A binder at this site on an ABM domain-containing protein faces two kinds of surface. One is helical, with greasy side chains set among polar and charged ones. The other is a glycine-rich loop and strand, where much of what there is to grip is backbone.

The target sequence: MTFANVGTLGVKPGHRDEVVAILTRRSTDLDGAGCLSYEVGVSDEHPDTVFVSELWVSAEAHQSSLQLASVQSAIKEAMPLLSGEMGGNRFEVVGSPLRN

The starting binder, a nanobody: QWQLVESGGGLVQAGGSLRLSCTASGRTSVFSLNGWYRQTAGNEREWVAFILGPNVIIYADSVKGRFTISRDNAKNTVYLQMNSLKPEDTAVYYCARYEGGFNNILGKSYWGQGTPVTVSS

Modelled complex:
């Protein structure tokens, strides 16, 4: 079942652009790991927050992707820039008006 | 109704060991994201170690090889085993646990009240 992970990462003041740069780094590993989309967003109303929206072929694919060296490296590089606040929701996708 | 209960800190000589504990007392569900931060006076909080999902562990470079994070889901507890302690490790250590939940852009993390650790020369 298609799996979604939609969340927020709090960043230390002044570091939002750096975190965005780390998370938007081009990666061929995610496609091969079953990542269907990975969107990183910002909002002027939330200057210390980075938004992430992910779709995966399954919850298992998402969990397994955490074992990828590229994923672990990005997380480790980002962690010193984060405030430690995190949030979000995970859910199974039950349909889409744009996909079969 | 539930709370994070930290323990295990104190004063130790350089080269010594301490084990920190963080228990979600009164809560039956476990957390999938757990970690430790530390903070010295006048400085920003520094990330130390995280467990991501069931089996992914990452460490800050300054503690890698000396600190070990682990968890016991039956006790809803996360541990930080700190070996080969240095004076530079002196800080207040904070347990951070992530509550997955409903869609909310403000996010939810839970923090322990802080555990002082002092490493003397």
């Amino acid at each position: 079942m298609t799996f979604a992970n939609v969340g927020t990462l709090g960043v230390k003041p002044g570091h939002r652009d750096e975190v965005v740069a780390i998370l938007t780094r081009r990666s061929t590993d995610l496609d091969g790991a079953g990542c269907l989309s990975y969107e990183v967003g910002v909002s002027d109303e939330h200057p210390d927050t980075v938004f992430v929206s992910e779709l995966w072929v399954s919850a298992e694919a998402h969990q397994s992707s955490l074992q990828l060296a590229s994923v672990q490296s990005a997380i480790k590089e980002a962690m010193p820039l984060l405030s430690g606040e995190m949030g979000g929701n995970r859910f199974e996708v039950v349909g889409s008006p744009l996909r079969n | 109704q539930w709370q994070l209960v930290e323990s295990g800190g104190g004063l130790v000589q350089a080269g010594g060991s301490l084990r920190l504990s963080c228990t979600a007392s009164g809560r039956t569900s476990v957390f999938s994201l757990n970690g430790w931060y530390r903070q010295t006076a006048g400085n920003e909080r520094e990330w130390v170690a995280f467990i991501l999902g069931p089996n992914v562990i990452i460490y800050a470079d300054s503690v890698k090889g000396r600190f070990t994070i682990s968890r016991d889901n039956a006790k809803n507890t996360v541990y930080l085993q700190m070996n080969s302690l240095k004076p530079e490790d002196t800080a207040v250590y904070y347990c951070a646990r992530y509550e997955g939940g409903f869609n909310n852009i403000l996010g939810k993390s839970y923090w322990g009240q802080g555990t002082p650790v002092t490493v003397s020369s």

All structures and binding changes described here are a computer model's predictions, not experimental observations. Numbering is sequential along each chain and follows no antibody scheme.

At the start, the binder's CDR2 loop lies against the target's helices, while CDR3 reaches the strand. Binder framework residues Glu44 and Asp61 form salt bridges with target Lys12 and Lys76, respectively. Each candidate is built on the current lead, the best design so far, and compared with it. Substitutions carry forward only when a candidate takes the lead.

The first candidate is Leu33→Phe + Gly107→Thr + Ser109→Val. All three original residues graze target Met86. The combination is predicted to impair binding. The binder shifts, with Val109 resting on target Met86 and both Phe33 and Thr107 brushing target Arg90. Valine lacks a hydroxyl to offer the nearby backbone, which may matter, but any of the three could be responsible.

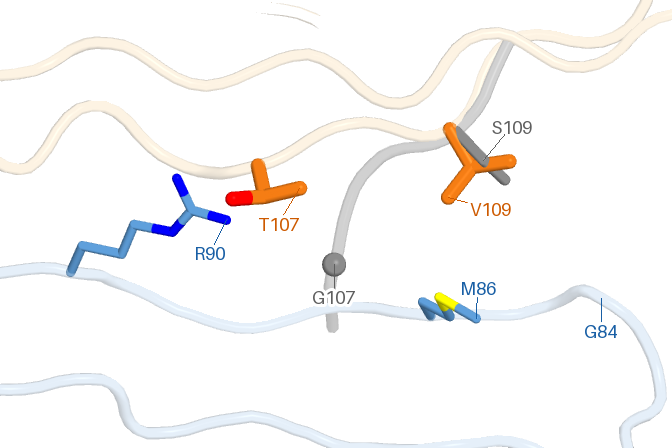
Gly107→Thr + Ser109→Val, with old side chains gray, new ones orange, and target Gly84, Met86 and Arg90 blue. In every panel, a dashed line is a polar contact in that particular model; the description keeps to bonds found in a majority of the models.

Leu52→Asn + Tyr98→Leu replaces a leucine lying against target Leu66 and Ile75 and a tyrosine on target Met86. Predicted affinity is lower. In a shifted pose, Leu98 keeps its contact, but Asn52 only skims target Gln63 and Leu66. A polar amide is probably a poor partner for this greasy patch of helix.

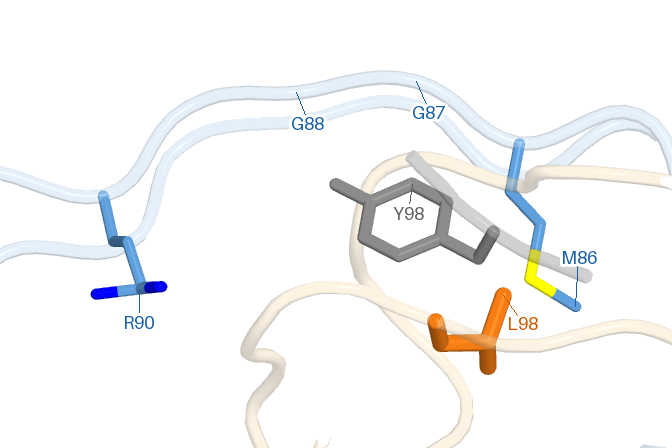
Tyr98→Leu beside target Met86, Gly87, Gly88 and Arg90.

In Pro54→Gln + Tyr98→Thr + Asn104→Tyr, the proline starts on target Gln63, the tyrosine on target Met86, and the asparagine just within reach of target Gly88. Predicted binding is about unchanged. All three replacements make only glancing contacts, which suggests that the ring at position 98 is not indispensable.

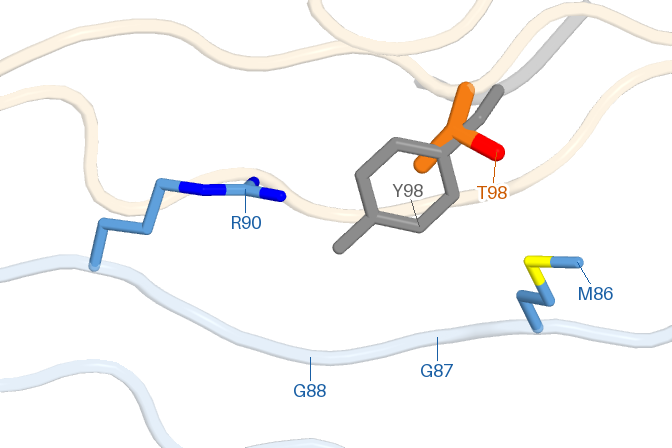
Tyr98→Thr with target Met86, Gly87, Gly88 and Arg90.

Next comes Leu33→Phe + Ile57→Thr + Phe102→Tyr. Leu33 grazes target Met86, and the other two have no lasting partner. This candidate scores level with the current lead. Phe33 settles on target Arg90, and binder Gly101 and Ser109 gain backbone hydrogen bonds to the strand. Extra contacts evidently do not guarantee a better prediction.

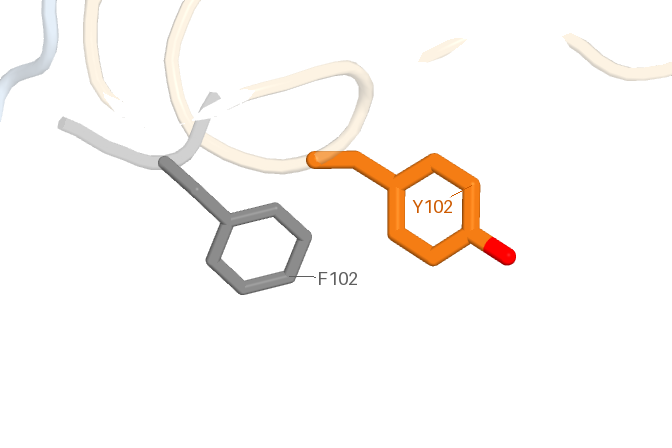
Phe102→Tyr, with no target residue close enough to draw.

Pro54→Gly + Asn103→Tyr + Ser109→Thr alters residues that lean on target Gln63, lean on target Asn89 and skim target Gly84 to Met86, respectively. The predicted effect is neutral. Thr109 hydrogen-bonds to the backbone of target Gly84 and Met86, while Gly54 loosens its hold and Tyr103 finds no partner. The gain and the losses may cancel.

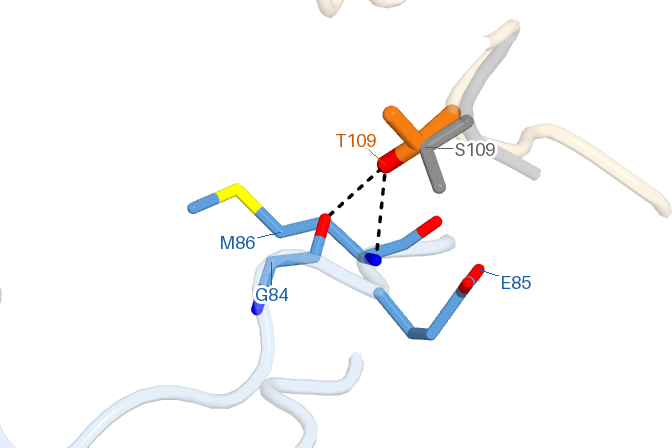
Ser109→Thr beside target Gly84, Glu85 and Met86.

Phe102→Tyr + Ser109→Arg changes an unengaged ring and the serine skimming target Gly84 to Met86. The pair is predicted to diminish binding. The binder can no longer be placed reliably, so its new contacts are unknown. Since Tyr102 was tolerated earlier, suspicion falls on the long, charged arginine.

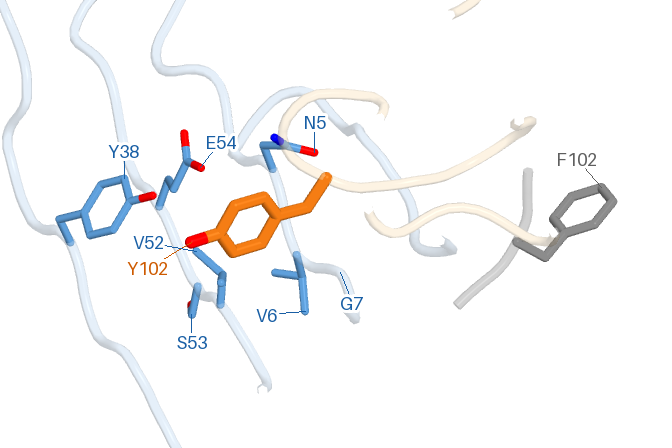
Phe102→Tyr, overlaid on the earlier pose, with target residues including Val6, Tyr38 and Glu54.

In Leu106→His + Gly107→Ser, the leucine has no stable contact and the glycine lightly touches target Met86 and Gly87. Predicted affinity holds steady. Ser107 fits against target Gly87 and Gly88, and His106 brushes target Gly88 and Asn89. There seems to be room for a small side chain at 107, with little reward for adding one.

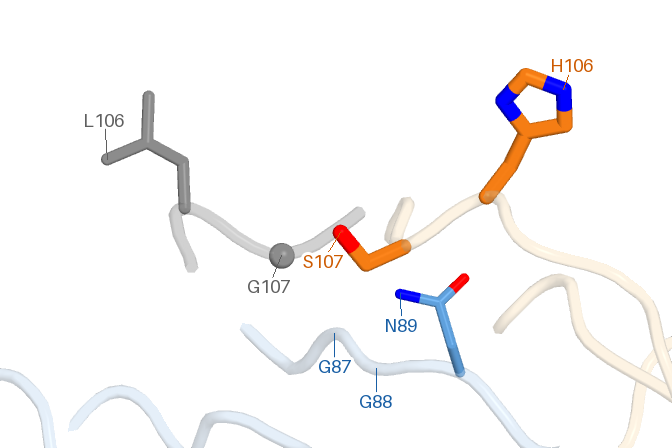
Leu106→His + Gly107→Ser along target Gly87, Gly88 and Asn89.

Gly53→Asp + Pro54→Ser + Ser109→Arg replaces two residues at target Gln63 and the serine near target Met86. It scores far below the current lead, and no dependable pose emerges. Arginine is again a suspect, though exchanging both a glycine and a proline could also reshape CDR2.

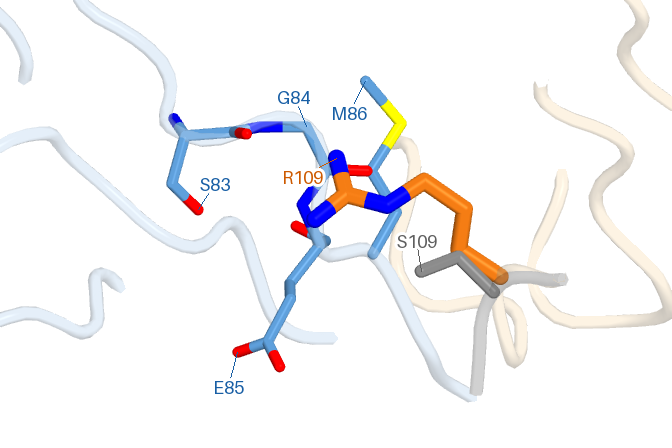
Ser109→Arg, overlaid on the earlier pose, near target Ser83 to Met86.

Leu33→Tyr + Ser109→Arg exchanges two residues that lightly touch target Met86. The predicted effect is strongly negative, and the binder's position is uncertain. Arg109 has now accompanied a loss with three different sets of substitutions, suggesting that it fits poorly against the target backbone.

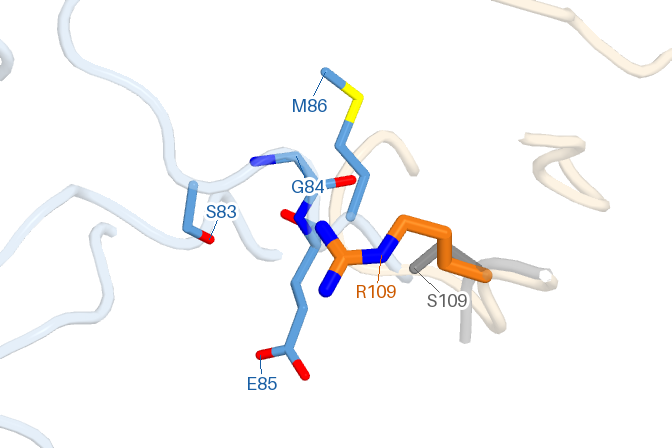
Ser109→Arg in an overlay with target Ser83, Gly84, Glu85 and Met86.

In Tyr59→Thr + Tyr98→Lys + Leu106→Asn, Tyr59 initially grazes target Lys76, Tyr98 covers target Met86, and Leu106 is free. Predicted affinity is much lower, with no trustworthy pose to inspect. One plausible cause is that lysine brings a positive charge to a greasy methionine, close to the target's positive Arg90.

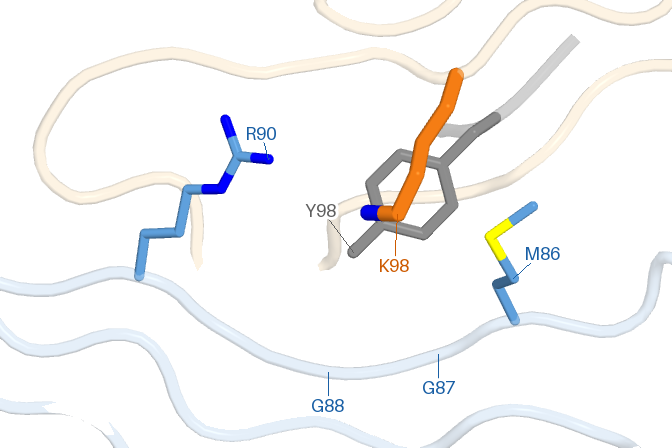
Tyr98→Lys near target Met86, Gly87, Gly88 and Arg90.

Gly100→Pro + Phe102→Tyr changes two CDR3 residues with no steady hold on the target. This is predicted to improve binding, and the candidate becomes the current lead. Pro100 and binder Phe31 now both rest on target Arg90, while Tyr102 stays unengaged. Proline is the likelier contributor, since its ring supplies a contact and may stiffen the loop, but it is not tested alone.

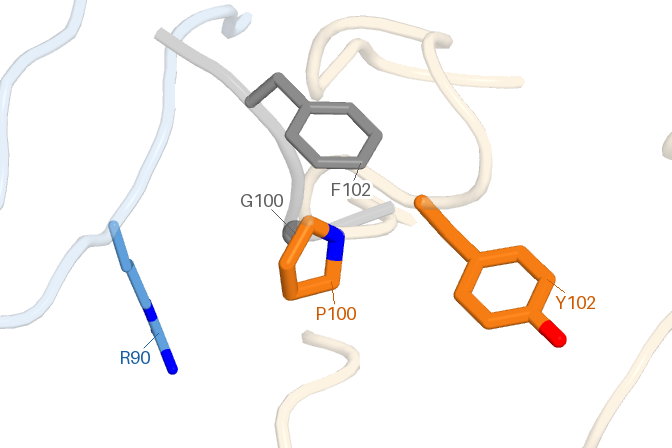
Gly100→Pro + Phe102→Tyr with target Arg90.

Ile58→Leu + Ser109→Arg follows. In the current lead, Ile58 lies against target Ile75 and Lys76, and Ser109 hydrogen-bonds to the backbone of target Gly84 and Met86. The pair is predicted to impair binding severely. The pose is unresolved, but arginine probably cannot reproduce serine's close-range bonds.

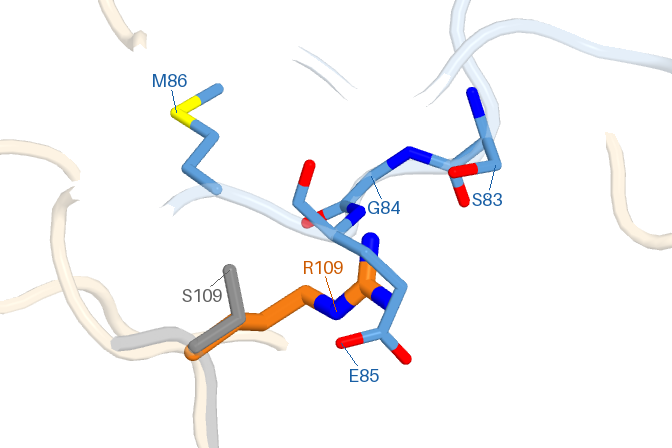
Ser109→Arg, superimposed on the earlier pose, beside target Ser83 to Met86.

Pro54→Arg + Ser109→Thr replaces a proline that now lacks a steady contact and the serine bonded to target Gly84 and Met86. Predicted affinity is higher, and both substitutions carry forward. Arg54 forms a salt bridge with target Glu60 and Thr109 preserves the hydrogen bonds, although binder Leu52 slips off target Leu66. The new charge pair plausibly explains the gain, with threonine's share unknown.

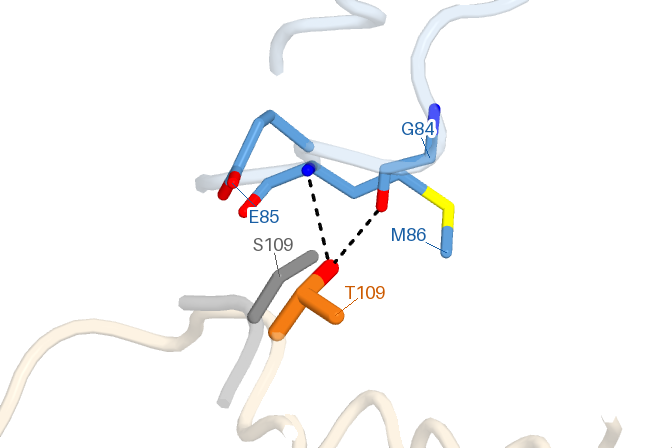
Ser109→Thr with target Gly84, Glu85 and Met86.

Val30→Tyr + Tyr98→Val + Thr109→Trp alters a light touch on target Gln63, a ring over target Met86 and Gly87, and the hydroxyl beside the target backbone. The candidate scores far below the current lead and cannot be positioned with confidence. Tryptophan, like arginine, may be too large for position 109, though the other changes could add to the loss.

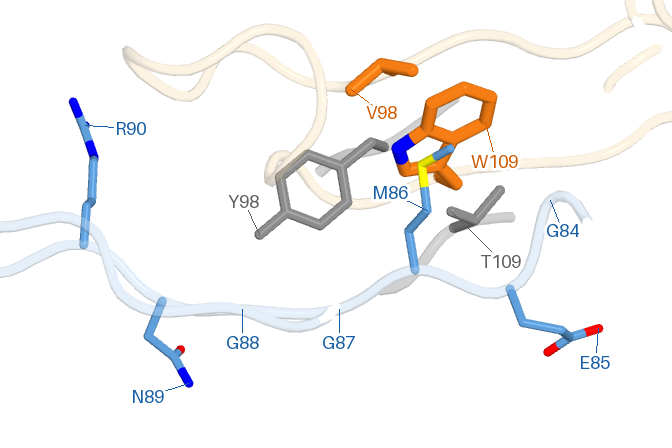
Tyr98→Val + Thr109→Trp along target Gly84 to Arg90.

In Leu52→Phe + Asn55→Ser + Tyr98→Lys, the leucine starts against target Ile75, the asparagine hydrogen-bonds to target Gln67, and the tyrosine covers target Met86 and Gly87. The set is predicted to diminish binding sharply. No reliable contacts can be read, but a second large loss involving Lys98 strengthens the case against a positive charge there.

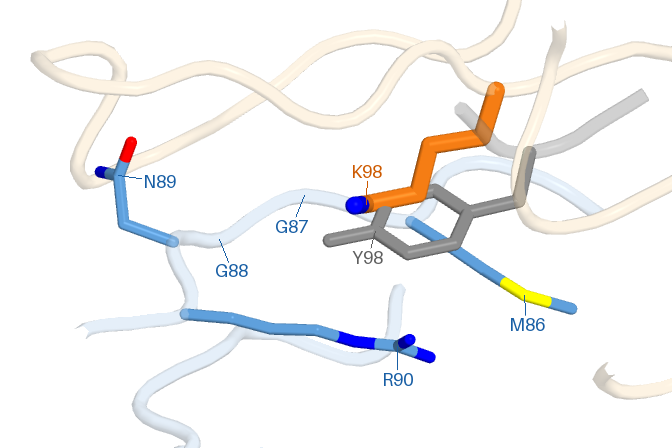
Tyr98→Lys beside target Met86 to Arg90.

Phe31→Thr + Leu33→Trp + Phe50→Val replaces residues resting on target Arg90, Met86 and Met79, respectively. The predicted effect is positive, making this the current lead. Trp33 stays on target Met86, Thr31 only grazes target Gln63 and Arg90, and Val50 has no stable contact. Tryptophan's broad ring may cover the methionine better, but the contacts alone do not explain the gain.

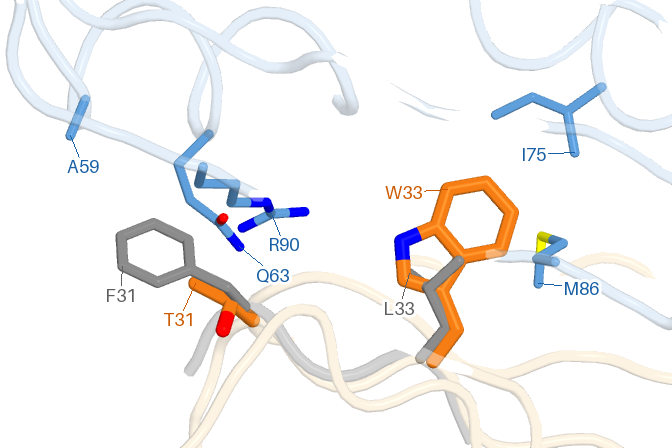
Phe31→Thr + Leu33→Trp with target residues including Gln63, Met86 and Arg90.

Leu52→Phe + Tyr59→Phe + Tyr98→Phe acts on a leucine now against target Leu66, a tyrosine grazing target Lys76, and a tyrosine that covers the strand and hydrogen-bonds to the backbone of target Gly87. Predicted affinity is much the same. Phe52 reaches both target Leu66 and Ile75, while Phe98 keeps the packing without the bond. That bond may be worth little, or the added helix contact may offset its loss.

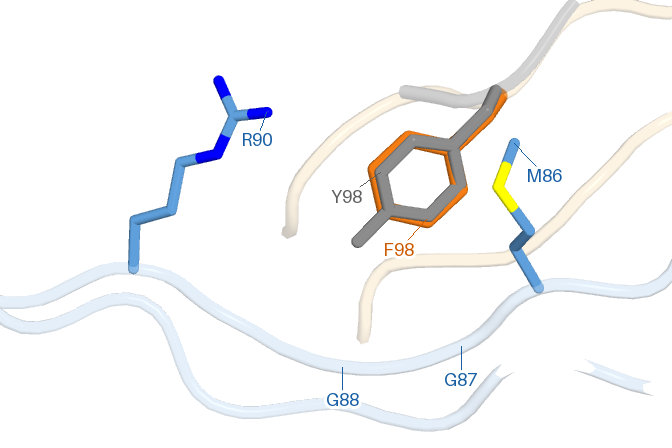
Tyr98→Phe with target Met86, Gly87, Gly88 and Arg90.

Thr31→Val + Tyr59→His changes residues with only faint contacts, the first to target Gln63 and Arg90 and the second to target Lys76. It scores about even with the current lead. Val31 still brushes that arginine and His59 that lysine, so both positions appear peripheral.

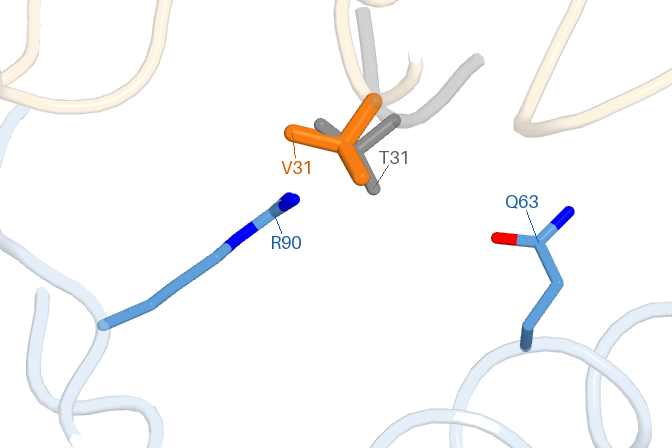
Thr31→Val near target Gln63 and Arg90.

Thr31→Ser + Tyr59→Pro starts from the same faint contacts with target Gln63, Arg90 and Lys76. No appreciable change in binding is predicted. Ser31 drifts out of steady contact and Pro59 still skims target Lys76, again suggesting that little depends on these side chains.

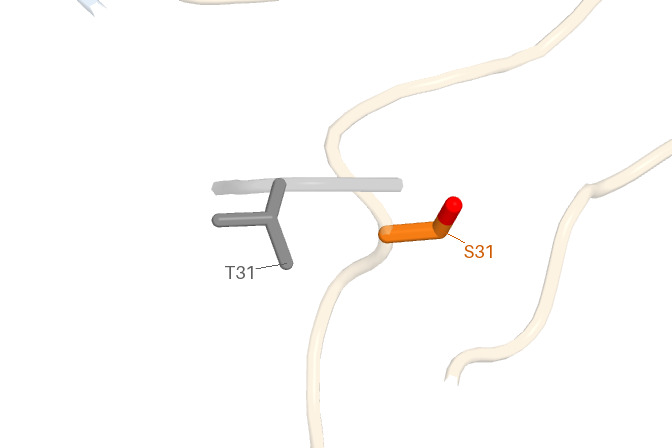
Thr31→Ser, with no target residue near enough to show.

The best design overall carries Phe31→Thr + Leu33→Trp + Phe50→Val + Pro54→Arg + Gly100→Pro + Phe102→Tyr + Ser109→Thr. It is predicted to bind far better than the starting nanobody, and its interface is modelled with confidence.

Its sequence: QWQLVESGGGLVQAGGSLRLSCTASGRTSVTSWNGWYRQTAGNEREWVAVILGRNVIIYADSVKGRFTISRDNAKNTVYLQMNSLKPEDTAVYYCARYEPGYNNILGKTYWGQGTPVTVSS

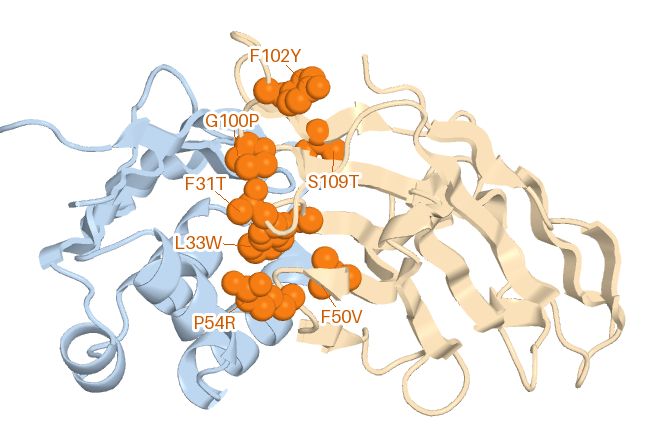
The whole final complex, with the target pale blue, the binder pale orange, and side chains that differ from the start as orange spheres.

Along the target's loop and strand, the predictions favor close backbone pairing with hydrophobic cover. Binder position 109 suits a small hydroxyl-bearing residue, serine or threonine, that bonds to target Gly84 and Met86. Binder Gly107 extends the pairing to target Gly88, and binder Tyr37 and Trp111 lie against target Gly84. The rings of binder Trp33 and Tyr98 cover target Met86, with phenylalanine also tolerated at 98, and binder Pro100 rests on target Arg90.

On the helices, the predictions favor nonpolar side chains at binder positions 47, 52, 56 and 58, which meet target Leu66, Ile75, Met79 and Pro80. Polar partners complete the interface: binder Arg54 with target Glu60, binder Asp61 with target Lys76, binder Asn55 with target Gln67, and binder Glu44 and Arg45 with Lys12 in a target loop.

The choices to avoid, inferred from substitutions made in combination, are chiefly arginine or tryptophan at binder position 109 and lysine at 98, with weaker evidence against valine at 109 and asparagine at 52. The predictions favor a binder that stays small where it meets target backbone, is greasy where it meets greasy side chains, and places its charges opposite complementary ones.